The starting design is a helical minibinder of 94 residues, and it has no reliably predicted resting place on its target, a SnoaL-like domain protein from Rhodobacterales. All the structures and outcomes here come from computation, and none has been measured in an experiment.

Target sequence: MKPITQAVSFFFTIVSTSLVNAGAAEDIAGRAETFEAAFNSGDAGAVASHYTEDAVILAPDTPRIDGRDAIHGLWQAYVDAGVRDLQLMTVDLEDLGDTALETGTYSLSAPDGNGGTVQAGGKYVIVWKADGKGVWYLHWDIWNSTP

Starting design: DEEEDEEDEEELADLLAALVDFFRSAAPYLPSDQLESHEKFALKPLRKLFKARAKKANPESFLRLPIMYAHAVQRISAAVEEARERREEEEEEE

Co-folded model of the target and the binder:
């Protein structure tokens, strides 16, 4: 009984240590998952909380959007418009310490104005910043559609 | 349909601009608790109007309307912050 109990405890310790020591790529992927879940449940406030307080969105053909309040408004408006099924897919990630650079693609569905839906997608660059606790936030977020 | 959507979009843009102008003019004179309430209250009717129009929007209008709303929020938040900073400066000079 002692040897089996020690082996199980040792195994859980090793697995836990490995998970805790995951790199920026795995931590950022987890943030992307909670971002997706927040948006897809209609919680624009939770989406906005994934950004730094002074974050910037650079959307196509428009002036920059500055700060968490305006970013909250943007994501709330997408939710209100009926955007669904947001998926973010990382392509490249460069870990620079407390900053990381990500390129990726996104896909989503939206109403077509006639009771149906259309699929839309594009590509993005995100500059991520880690806080003092190692939590990653979107700091600069730029995207455009893919034809 | 595209002509109707463009007219609706222009009307929304005009309303948002008028709201922003109203807040910039009024914000310096509002009590702090009313300043916070007017920010939220002023955007609430426009959010309802936005939702109704987004329900009918074609995909092209769909992408633009949320950005217009976000810019209005940004400008209102900036006006509120400017009013708060001005009041703090005036209190320090007394």
């Amino acid at each position: 009984m002692k040897p089996i109990t020690q082996a199980v405890s040792f195994f859980f310790t090793i697995v836990s240590t490995s998970l805790v020591n995951a790199g920026a790529a795995e931590d950022i992927a987890g943030r992307a998952e909670t971002f997706e879940a927040a948006f897809n449940s209609g919680d624009a406030g939770a989406v906005a909380s994934h950004y730094t307080e002074d974050a910037v969105i650079l959307a196509p053909d428009t002036p920059r959007i500055d700060g968490r309040d305006a970013i909250h408004g943007l994501w709330q408006a997408y939710v209100d418009a009926g955007v669904r099924d947001l998926q973010l897919m990382t392509v490249d990630l460069e870990d620079l310490g407390d900053t990381a650079l990500e390129t990726g693609t996104y896909s989503l569905s939206a109403p077509d104005g006639n009771g149906g839906t259309v699929q839309a997608g594009g590509k993005y660059v995100i500059v991520w910043k880690a806080d003092g606790k190692g939590v990653w936030y979107l700091h600069w977020d730029i995207w455009n559609s893919t034809p | 349909d595209e002509e109707e959507d463009e007219e609706d979009e222009e009307e929304l843009a005009d309303l948002l601009a008028a709201l922003v102008d109203f807040f910039r003019s009024a914000a310096p004179y509002l009590p702090s608790d009313q300043l916070e309430s007017h920010e939220k209250f002023a955007l609430k009717p426009l959010r309802k109007l936005f939702k109704a129009r987004a329900k009918k929007a074609n995909p092209e209008s769909f992408l633009r309307l949320p950005i217009m709303y976000a810019h209005a929020v940004q400008r209102i938040s900036a006006a509120v912050e400017e009013a708060r900073e001005r009041r703090e400066e005036e209190e320090e000079e007394e």

Every change is made in the binder. Each design is built from, and compared with, the working design, meaning the best one so far.

## Design 1

Can you tell whether predicted binding gets worse or better with p.Tyr69Ser?

Result: Worse, most likely. The change replaces a large aromatic side chain in the binder's fourth helix with a small polar one. Neither version has a dependable pose, so no contact explains the decline.

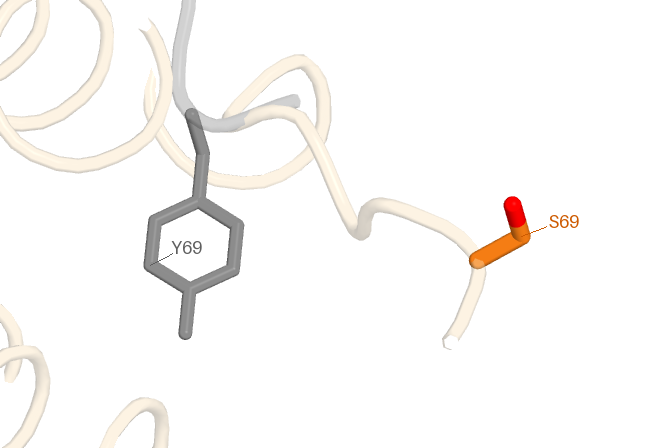
The p.Tyr69Ser change, with the old binder laid onto the new pose, the old side chain gray and the new one orange; target residues, blue in close-ups, are too distant to appear. Only one of the repeated predictions is pictured each time, with dashes for its possible hydrogen bonds; the discussion ignores those that don't recur across predictions.

## Design 2

Would you expect p.Pro59Leu with p.Gln74Asn to loosen the binder's hold on the target?

Result: Yes, the predicted hold loosens. In the fourth helix, a rigid proline becomes a more flexible leucine and an amide side chain is shortened. The binder's placement stays uncertain, and the two effects cannot be separated.

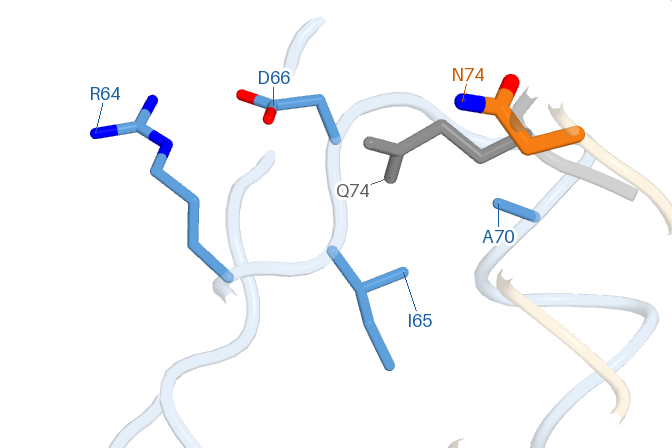
The p.Gln74Asn change, with target Arg64, Ile65, Asp66 and Ala70.

## Design 3

Do p.Arg47Tyr and p.Pro66Val together affect how the binder is predicted to bind?

Result: They seem to: binding weakens. The third helix loses a positive charge and the fourth loses a proline. With no trustworthy pose before or after, the cause remains open.

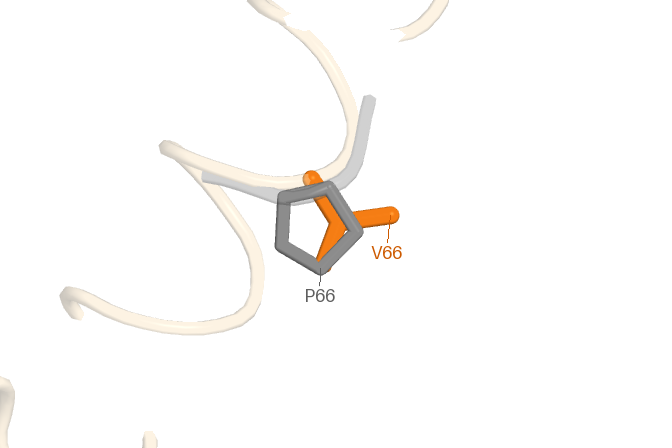
The p.Pro66Val change, with the old binder laid onto the new pose and no target residue near enough to draw.

## Design 4

Does combining p.Pro66Glu and p.Ile67Val weaken predicted binding?

Result: Yes, it does. These neighboring changes add a negative charge to the fourth helix and trim a hydrophobic side chain. The binder still finds no convincing site, so neither can be singled out. The starting sequence remains the working design.

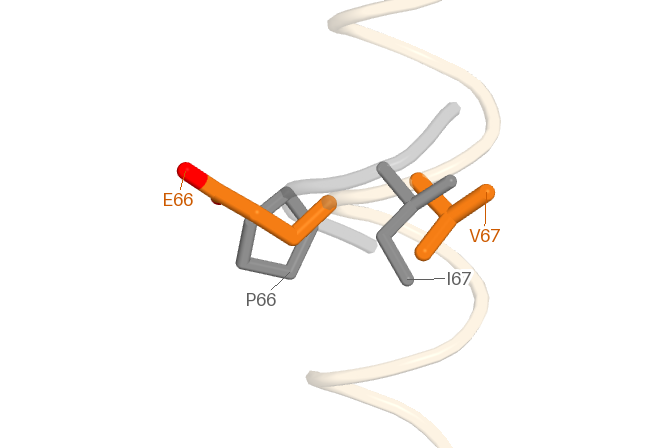
The p.Pro66Glu and p.Ile67Val changes, with the old binder laid onto the new pose and no target residue within drawing range.

## Design 5

Is predicted binding impaired by p.Ala70Gly?

Result: Yes, it is impaired. Glycine removes a methyl group and tends to destabilize helices, which might matter here in the fourth helix. Both poses are too uncertain to offer an explanation from contacts.

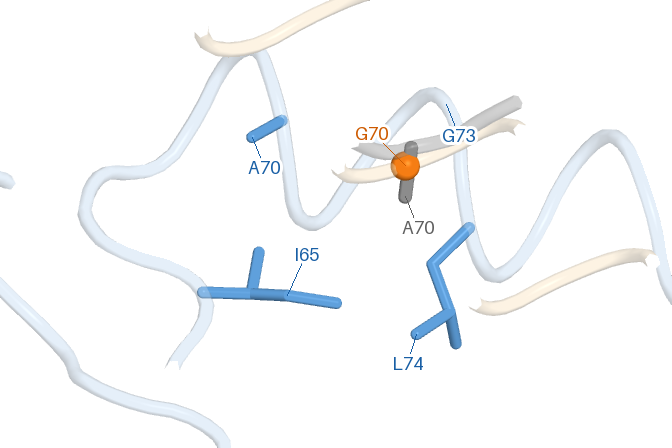
The p.Ala70Gly change, with target Ile65, Ala70, Gly73 and Leu74.

## Design 6

Can p.Leu63Phe be regarded as beneficial for predicted engagement of the target?

Result: Yes, it is highly beneficial. With leucine at this position in the fourth helix, the binder has no settled pose; with phenylalanine, it does. Binder Phe63 lies against target Tyr78, in a helix, and Leu108 and Ala120, in strands. Its backbone also forms a hydrogen bond to Tyr78.

The broad, flat ring probably fills this hydrophobic patch better than leucine can, anchoring the binder. This becomes the working design.

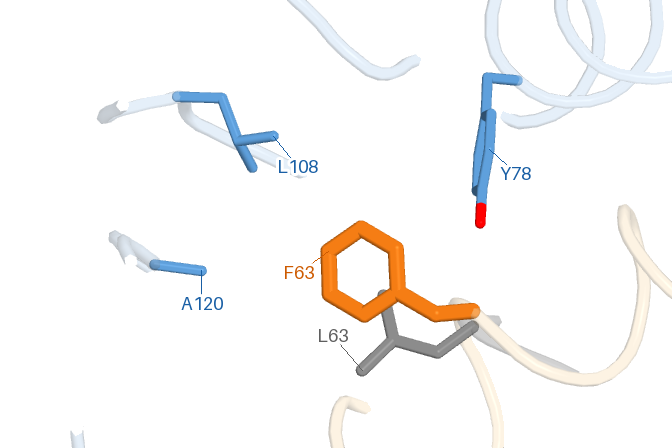
The p.Leu63Phe change, with target Tyr78, Leu108 and Ala120.

## Design 7

Is binding expected to get worse or better with p.Phe50Gly and p.Ser77Val together?

Result: Much worse, most likely. In the working design, Phe50 of the third helix covers target Ala77 and Ala81, while Ser77 of the fourth forms a hydrogen bond to target Asp69. Glycine has no side chain to cover the alanines, and valine has no hydroxyl to offer the aspartate.

The pose becomes uncertain again. Either loss could be responsible, or both, and the changes are dropped.

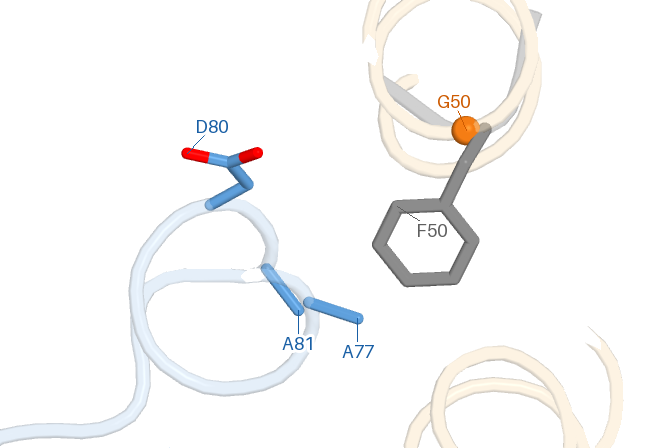
The p.Phe50Gly change, with target Ala77, Asp80 and Ala81.

## Design 8

Would you expect p.Phe62Ile to loosen this binder's hold on the target?

Result: No, the predicted hold tightens. Binder Phe62, in the fourth helix, touches target Ala81, Val83, Ala110 and Pro111. Isoleucine keeps all of these except Val83. Meanwhile, binder Pro59 gains contact with target Asp112, and binder Phe63 reaches Ala110.

A smaller hydrophobic side chain may let its neighbors settle more closely, even though it touches less of the target itself. The working design now carries p.Leu63Phe and p.Phe62Ile.

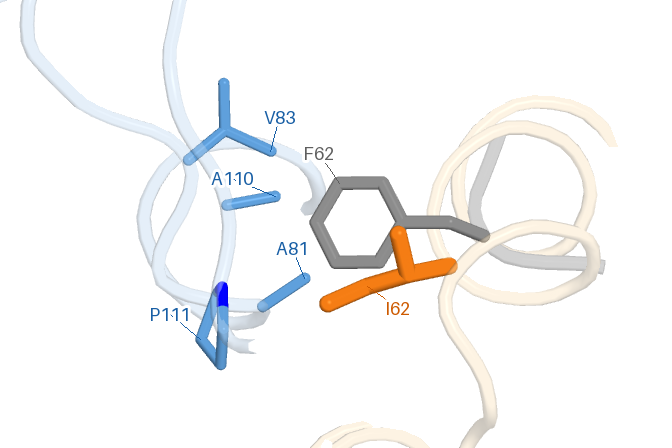
The p.Phe62Ile change, with target Ala81, Val83, Ala110 and Pro111.

## Design 9

Does p.Pro66Ala affect how the binder is predicted to bind?

Result: It seems to: binding weakens sharply. Binder Pro66 rests on target Ala77 and Tyr78, whereas alanine reaches only Tyr78. The effect spreads along the fourth helix. Binder Phe63 gains packing against Tyr78 but loses its backbone hydrogen bond to it, and both Ile62 and Phe63 lose touch with target Ala110.

Proline's ring may supply both a close fit and a backbone shape that positions the anchor. Pro66 is kept.

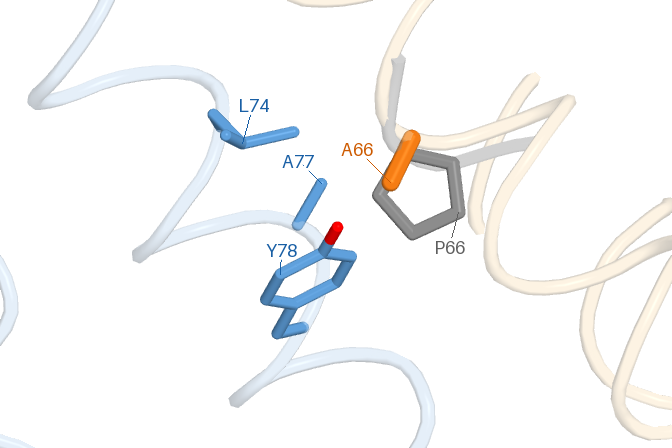
The p.Pro66Ala change, with target Leu74, Ala77 and Tyr78.

## Design 10

Does pairing p.Ala54Val with p.Arg87Glu weaken predicted binding?

Result: No, binding looks about the same. At binder position 54, in the third helix, valine touches target Ala81 just as alanine does. Position 87, far along the fourth helix, makes no lasting target contact with either charge.

Binder Glu39 comes near the similarly charged target Asp69, and binder Ile62 slips off target Ala110, with no evident net cost. The pair is not adopted.

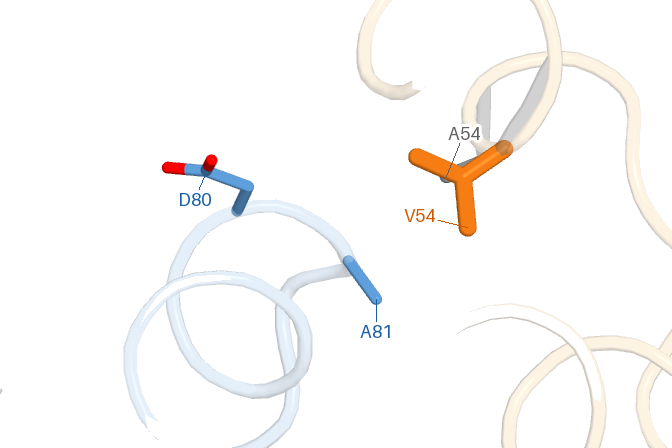
The p.Ala54Val change, with target Asp80 and Ala81.

## Design 11

Is predicted binding impaired by p.Tyr69Val with p.His71Leu?

Result: Yes, it is impaired. Both changes lie in the fourth helix. Binder Tyr69 spans target Gly73 and Ala77, but valine reaches only Ala77. Binder His71 nestles against target Thr62, Pro63 and Ile65 and forms hydrogen bonds to the backbone of Pro63 and Arg64. Leucine, with its nonpolar side chain, keeps only the packing on Pro63.

Binder Ile62 also loses target Ala110. A new hydrogen bond from binder Glu39 to target His72 and a contact between binder Val73 and target Asp69 apparently fail to compensate. Either change could account for the decline, and neither is kept.

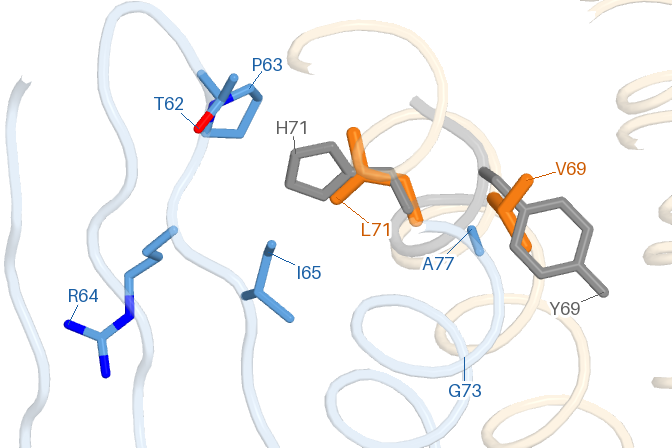
The p.Tyr69Val and p.His71Leu changes, with target Thr62, Pro63, Arg64, Ile65, Gly73 and Ala77.

## Design 12

Can p.Glu91Gly be regarded as beneficial for predicted engagement of the target?

Result: No, it looks inconsequential. Position 91 is near the binder's C-terminus, where neither residue stays in contact with the target. Binder Ile62 again loses target Ala110, suggesting that this contact is marginal. The working design stays as it is.

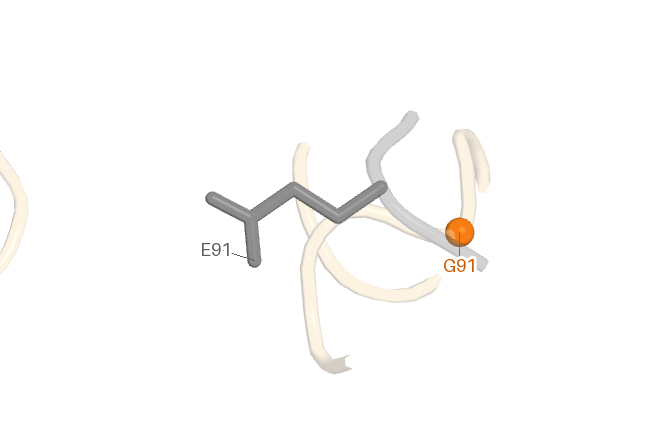
The p.Glu91Gly change, with no target residue close enough to show.

## Design 13

Can you tell whether predicted binding gets worse or better with p.Ala54Val and p.Pro59Val?

Result: Better, most likely. Binder position 54 keeps its contact with target Ala81. Near the start of the fourth helix, Pro59 touches target Asp112 and Val118, while its replacement touches only Val118. Binder Ile62 loses target Ala110.

Valine against valine is a reasonable hydrophobic match, but the contacts alone do not explain the gain. The neutral outcome of design 10 hints that p.Pro59Val matters more, although neither change is tried alone. Both join the working design.

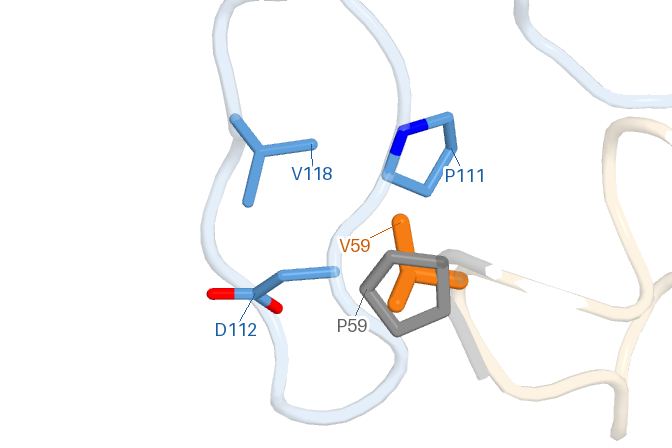
The p.Pro59Val change, with target Pro111, Asp112 and Val118.

## Design 14

Would you expect p.Pro66Ile to loosen the binder's hold on the target?

Result: Yes, the predicted hold loosens greatly. Binder Pro66 sits against target Ala77 and Tyr78, and with isoleucine the binder no longer has a reliable pose at all. Since both the smaller alanine and the bulkier isoleucine fare badly, proline's particular shape probably matters more than hydrophobicity alone. Pro66 stays.

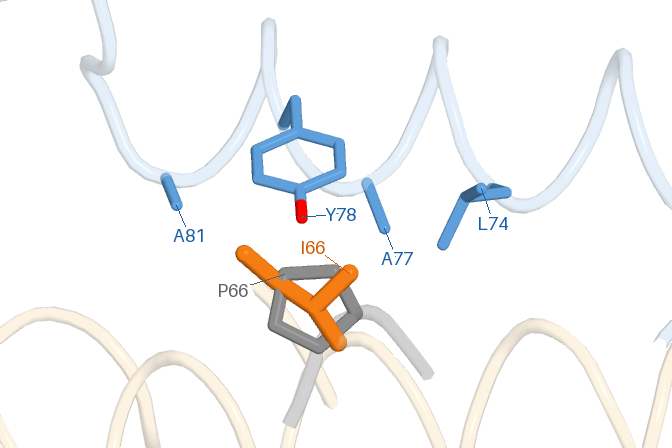
The p.Pro66Ile change, with target Leu74, Ala77, Tyr78 and Ala81.

## Design 15

Does p.Arg47Tyr on its own affect how the binder is predicted to bind?

Result: It seems to: binding weakens markedly. From the third helix, binder Arg47 lies against target Gln76 and forms a salt bridge with target Asp80. Tyrosine touches Asp80 and forms a hydrogen bond to it, but loses Gln76 and the charge pairing.

Binder Phe50 also loses Asp80, binder Tyr69 loses target Ala77, and binder Glu39 approaches the negative target Asp69. A neutral hydrogen bond appears to be a poor substitute for the salt bridge, and Arg47 is retained.

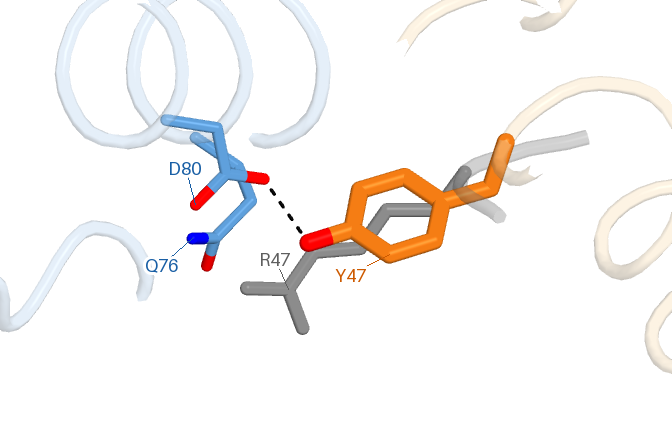
The p.Arg47Tyr change, with target Gln76 and Asp80.

## The final design and what the target wants

Design 13 is the best overall, carrying p.Ala54Val, p.Pro59Val, p.Phe62Ile and p.Leu63Phe. It is predicted to bind far better than the starting design, and its interface is modelled with confidence.

Final design: DEEEDEEDEEELADLLAALVDFFRSAAPYLPSDQLESHEKFALKPLRKLFKARVKKANVESIFRLPIMYAHAVQRISAAVEEARERREEEEEEE

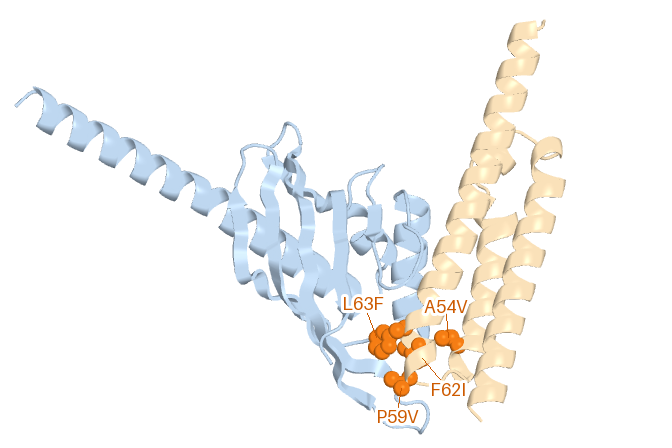
The whole final complex, with the target pale blue, the binder pale orange and the side chains that differ from the start as orange spheres.

The predictions favor a hydrophobic center, with an aromatic anchor at binder position 63, finally seated on target Leu108, Ala110 and Ala120, and proline at 66 against target Ala77 and Tyr78. Around these they favor compact hydrophobic side chains: Ile62 and Val54 on target Ala81, and Val59 on target Val118, though the valines are supported only as a pair. Binder Phe50 and Tyr69 cover the target helix around Ala77, while Ile67 and Ala70 meet target Leu74.

At the edges, the predictions favor matched polar groups, most clearly a positive side chain at binder position 47 facing target Asp80. Binder His71 and Gln74 form hydrogen bonds to the target backbone at Pro63 and Asp66, respectively, and binder Ser77 bonds to target Asp69. These three positions are only ever changed alongside others, so their individual importance is less certain.

On this modelled evidence, avoid replacing binder Pro66, returning position 63 to leucine, removing the charge at 47, or giving up broad packing and hydrogen bonds together. Changes near the binder's C-terminus, away from the target, appear to offer little.